Interviewer: The target is a flavodoxin-like domain-containing protein from the Asgard group.

Target sequence: MKVAVVYESTRGRTKAMAEAIYESVISTGAECVIFDAREFPGIDDICALALGSSTRMKRTLPMVKRLLSELPALNGLPAAAFGSYGWSGEAPDEIADRLKDLGASLIEGKPIKAKDYPSDSILDECRALGTKLASRCQ

Starting binder: GKSLRERLEELAEKLAELIEKAKKYDDEEEIMERFKDDLDSLNKDFEEIYKDVIKSKDKELIDFYFDLDSQFADIVP

A model of the two together, with the target as the first chain:
């Protein structure tokens, strides 16, 4: 089973966060897949999920919103939300709420958010998240 | 009342009008400030119709909704 990192990004900023999570999972020796939300095939072989979206106009981006509407009950699947923003950062909070409503086990107290491009400190938080997600795939 | 398709078509018309007005601007803060009332109204409309569209399980209407939502997200460059 694999950790999945799934994202929708407009200017590469949320993508940079997703890549930091992905690389951290891989560095532990765990299997990890990374997908744009449009291309994510589903959770059948997934043991932990990181789901991220940029925020635009106070909203989660459409393909992550669509993915959330299509997900089955998550039955305690370890999960976390993340994302960047330029104006306001509502999308990661919305994602976390929707994952919880689907029955996921949120492994972070709150989503990781980056104003504009993620700082080194924010990328370190993303790497720590990746290590946590990998530990839940045992 | 109005059918779900009619509601989506009205949403599409309203969105198209905003896209036309906004296309000459390239800054998120300026777009958010200039078109605040239009954006708030569209956000409310998208939120209100979302649950009905998902409940319908009509693939064509769901595709239509998310195509419009993608166009909305693209207003900000």

Designer: All structures and outcomes here come from computational prediction, not from measurement.

Interviewer: The first trial combines L39R, D63I and V76K. What do those binder residues touch?

Designer: L39 and V76 rest against target M57, V76 also contacts target R56, and D63 forms a salt bridge with target R66. Predicted binding is far weaker, and the variant cannot be placed reliably. Adding positive charges near target arginines while removing a salt bridge probably hurts, though the effects can't be separated.

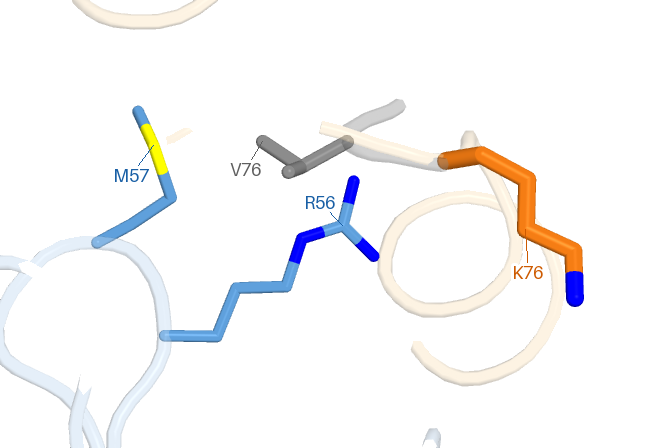
Binder edit V76K, with the old side chain gray, the new one orange, and target R56 and M57 blue. The close-ups each come from a single predicted structure, whose polar contacts are dashed; the description keeps to bonds found in a majority of the models.

Interviewer: What about E47W alone?

Designer: Binder E47 has no consistent target contact. The variant scores below the parent sequence. Tryptophan finds no partner either, although binder Y65 gains a hydrogen bond to target K65. Losing a negative charge near a basic surface may be the cost.

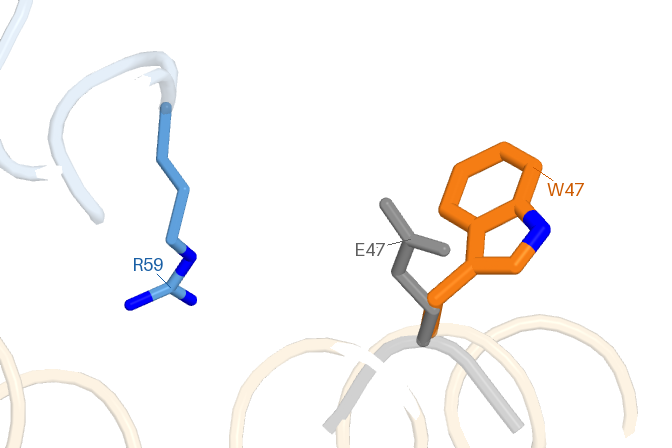
Binder edit E47W beside target R59.

Interviewer: And S70V, in helix 3?

Designer: Binder S70 only grazes target P62 and M63. With valine the modelled interaction gets stronger, so this becomes the parent sequence. V70 settles against P62, which binder F66 stops touching. A small nonpolar side chain probably suits the proline ring better than a hydroxyl does.

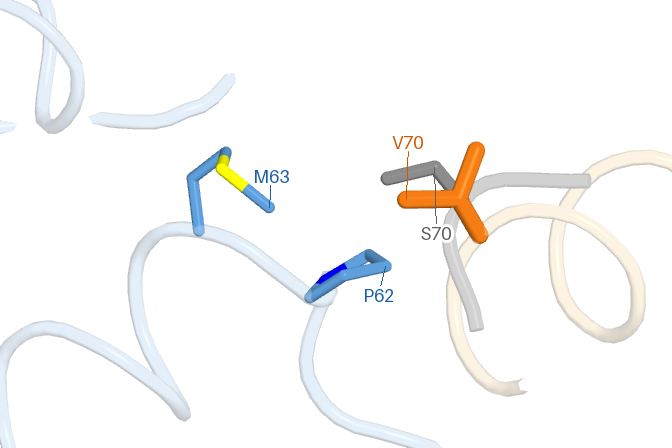
Binder edit S70V with target P62 and M63.

Interviewer: How do N43L, Y50L and V76D fare together?

Designer: Binder N43 hydrogen-bonds to target R59, Y50 touches target K65 and hydrogen-bonds to target R98, and V76 lies against target R56 and M57. The variant is expected to be a weaker binder. The leucines still touch R59 and K65 but cannot make those hydrogen bonds, and D76 keeps only its backbone bond to R56. Any of these losses could matter.

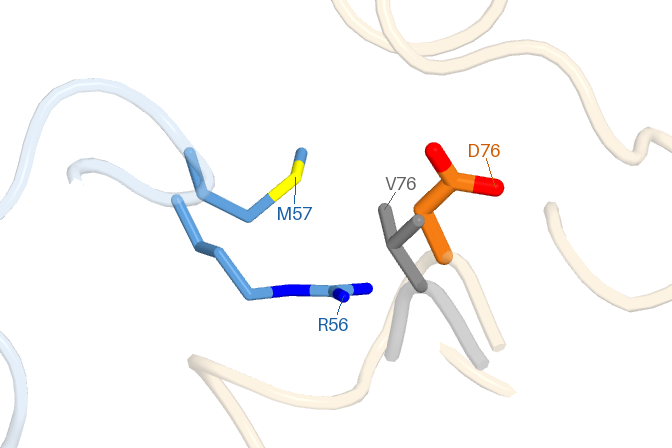
Binder edit V76D with target R56 and M57.

Interviewer: What does K36I do in helix 2?

Designer: Binder K36 makes no lasting contact, and predicted binding is about the same, so the edit is not kept. I36 also stays clear of the target. Binder L39 gains contact with target M57, and E47 pairs with target R59, without evident benefit.

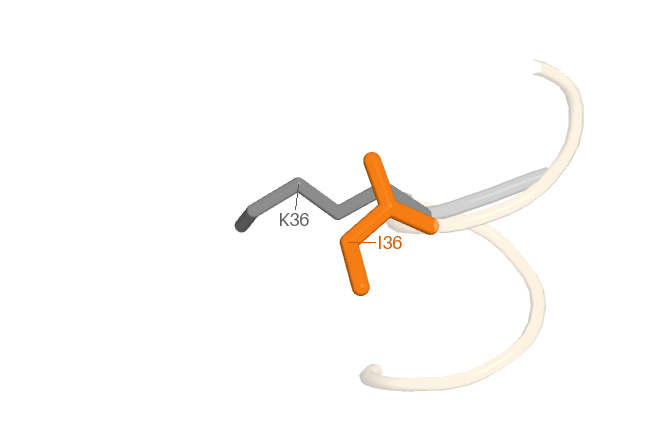
Binder edit K36I, with the old binder laid onto the new pose and no target residue close enough to draw.

Interviewer: Next come F66Y, D69M and A73V, all in helix 3.

Designer: Binder F66 leans on target K65 and R66, D69 forms a salt bridge with target R59, and both D69 and A73 touch target P62. The modelled interaction gets much weaker. Y66 adds contact with P62, V73 reaches target R56 and L61, and M69 lies along R59 with no charge to pair. The lost salt bridge may contribute, as may crowding from the larger side chains.

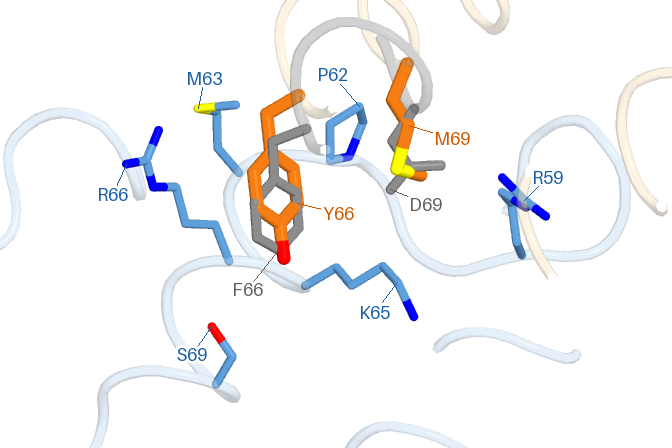
Binder edits F66Y and D69M with target R59, P62, K65 and R66.

Interviewer: What happens with E29D?

Designer: Binder E29, in helix 2, touches target W87. The variant scores level with the parent sequence and is set aside. Aspartate keeps both the charge and the contact, which suggests that the exact length matters little here.

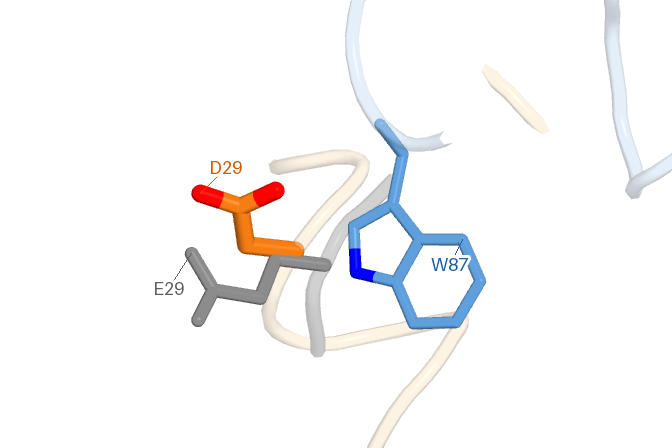
Binder edit E29D with target W87.

Interviewer: And E29K, F66M, F72A and V76F?

Designer: On the target, E29 meets W87, F66 meets K65 and R66, F72 covers M57 and R59, and V76 meets R56 and M57. This combination is predicted to bind more weakly. K29 still touches W87, but M66 trades K65 for target P62, A72 hardly reaches M57, and F76 no longer nestles against R56. Removing the helix 3 rings plausibly costs more than binder E28 gains from new salt bridges to target R11 and R56.

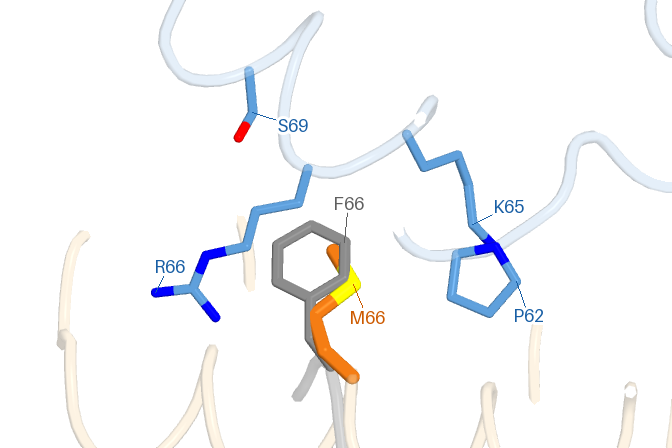
Binder edit F66M with target P62, K65, R66 and S69.

Interviewer: How about E47Y, F66Y and V76D?

Designer: Binder E47 has no regular partner, F66 sits against target K65 and R66, and V76 against target R56 and M57. The variant scores far below the parent sequence. Y47 stays unengaged, Y66 hydrogen-bonds to target S69, and D76 forms a salt bridge with R56. However, binder I54 loses S69 and binder P77 loses its backbone bond to R56, so the new polar contacts may displace more useful ones.

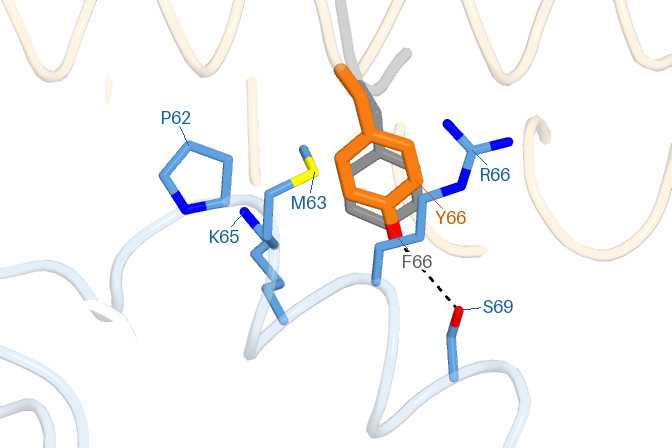
Binder edit F66Y with target P62, K65, R66 and S69.

Interviewer: What does N43A do by itself?

Designer: Binder N43, in helix 2, lies against target R59 and hydrogen-bonds to it. The alanine variant is predicted to bind more tightly and is carried forward. A43 only brushes R59, which now forms a salt bridge with binder E47. That pairing also appears with K36I without a gain, so the extra room for the arginine may be what helps.

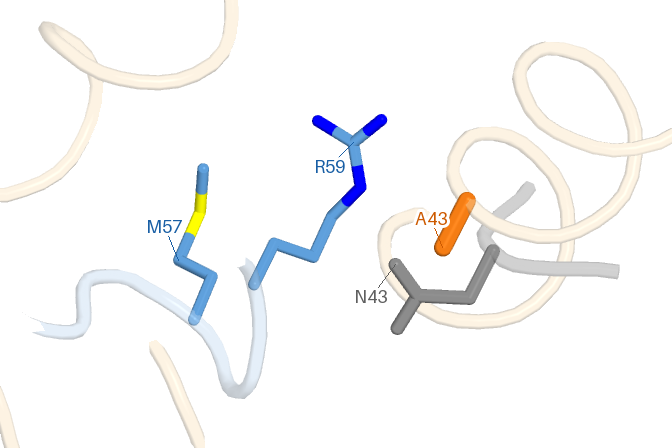
Binder edit N43A with target M57 and R59.

Interviewer: And F66Y on its own?

Designer: In this parent sequence, binder F66 contacts target P62, K65 and R66. Predicted binding is weaker. Tyrosine keeps those contacts, adds target M63 and hydrogen-bonds to target S69, but binder I54 loses S69 and binder Y50 loses its bond to target R98. Accommodating the hydroxyl seems to disturb the neighbouring helix's contacts.

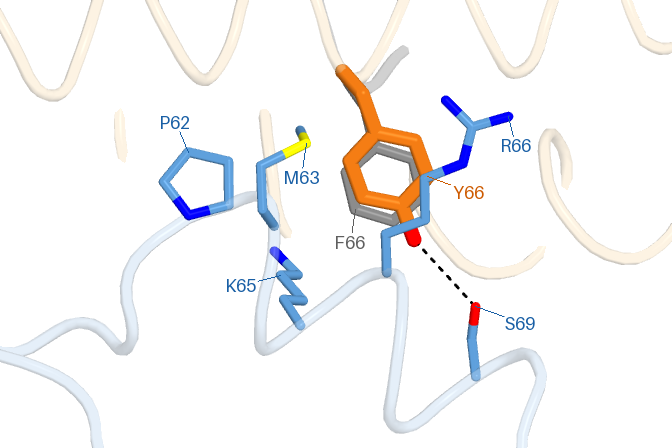
Binder edit F66Y with target P62, M63, K65, R66 and S69.

Interviewer: What comes of L39F, D40Q and A73T?

Designer: Binder L39 only skims target M57, D40 has no stable contact, and A73 touches target P62. The result is expected to be a stronger binder, and all three edits are kept. F39 and Q40 both press against M57, while binder M32 and F72 let go of it. T73 stays on P62, and binder E28 pairs with target R11. A better fit around the methionine is a plausible reason, but no edit is isolated.

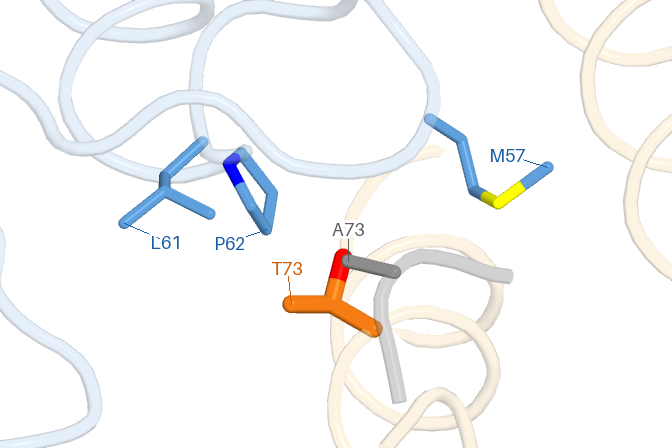
Binder edit A73T with target M57, L61 and P62.

Interviewer: Then K36I, K51N, F72Y and V76I?

Designer: Binder K36 and K51 lack steady partners, F72 lightly touches target M57 and R59, and V76 contacts M57 and bonds to target R56 through the backbone. The modelled interaction gets stronger, making this the parent sequence. I36 now reaches M57 and I76 adds packing against R56, while N51 and Y72 engage no more than their predecessors. The isoleucines may supply useful nonpolar contact, although K36I alone is neutral in the earlier background.

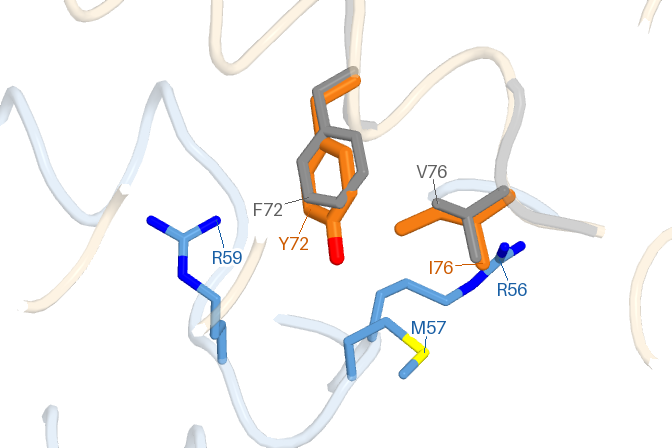
Binder edits V76I and F72Y with target R56, M57 and R59.

Interviewer: What about E17S, A22V, I36L and D67K?

Designer: Of these binder residues, only I36 has a steady contact, with target M57. Predicted binding is essentially unchanged, so the parent sequence stays. L36 keeps that contact, and the edits in helices 1 and 3 create none. Binder I76 loses its packing against target R56. Leucine appears to be an adequate substitute at 36.

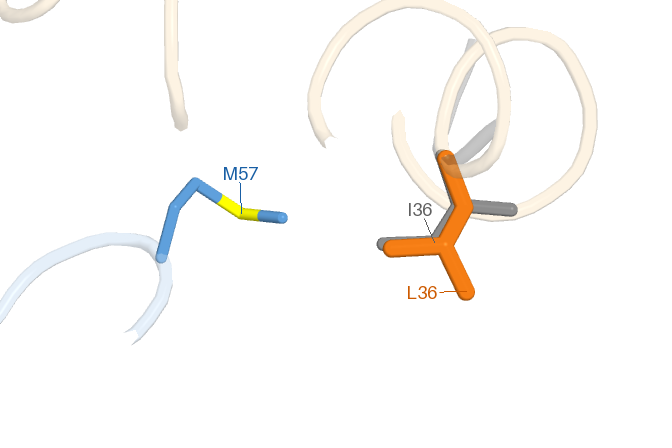
Binder edit I36L with target M57.

Interviewer: How do A43T, Y50M and I54L fare in helix 2?

Designer: On the target, A43 grazes R59, Y50 lies against K65 and hydrogen-bonds to R98, and I54 touches S69. The variant is predicted to bind more weakly. L54 keeps its contact, but M50 loses the R98 bond and scarcely reaches K65. T43 presses on R59, which binder F46 stops touching. Losing the tyrosine or refilling the space at 43 could each explain it.

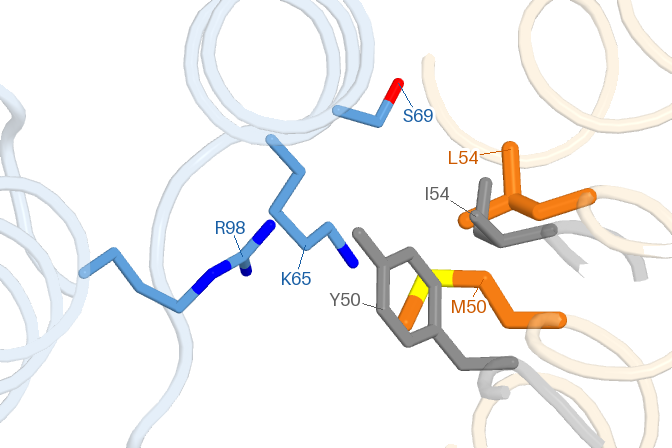
Binder edits Y50M and I54L with target K65, S69 and R98.

Interviewer: And F66D, D69Y and Y72W?

Designer: Binder F66 covers target P62, K65 and R66, D69 pairs with target R59 and touches P62, and Y72 brushes target M57 and R59. Predicted binding is far weaker, with no dependable arrangement from which to read new contacts. Losing both the ring at 66 and the salt bridge at 69 is a likely cause.

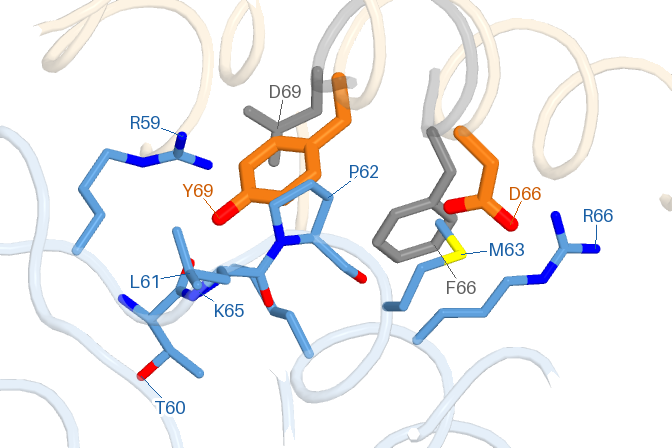
Binder edits D69Y and F66D, with the variant laid onto the earlier design's pose, beside target R59, P62, K65 and R66.

Interviewer: Which design comes out best overall?

Designer: The one carrying K36I, L39F, D40Q, N43A, K51N, S70V, F72Y, A73T and V76I. It is expected to be a far stronger binder than the start, and its interface is predicted with confidence.

Final binder: GKSLRERLEELAEKLAELIEKAKKYDDEEEIMERFIDDFQSLAKDFEEIYNDVIKSKDKELIDFYFDLDVQYTDIIP

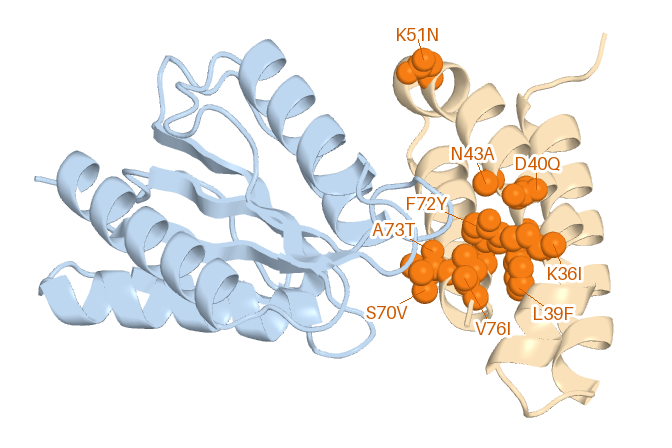
The whole final complex, with the target pale blue, the binder pale orange and side chains that differ from the start as orange spheres.

Interviewer: So what does this target want from a binder?

Designer: The predictions favor close packing around target M57 and P62, with acidic partners for the basic residues nearby. Binder I36, F39, Q40 and I76 surround M57, though their support comes from combined edits. The chain's end, at 76 and 77, makes backbone bonds to target R56. Binder F66, V70 and T73 cover P62. The clearest single gains are valine at 70 and a small alanine at 43, beside target R59.

The favored design also keeps acids at 28, 47, 63 and 69, facing target R11, R59, K65 and R66, and a tyrosine at 50 that reaches target R98. The predictions argue against tyrosine in place of phenylalanine at 66, and against tryptophan at 47. Less certainly, because the edits come in groups, they disfavor a charge at 39 or 76, removing the acid at 63 or 69, and replacing Y50.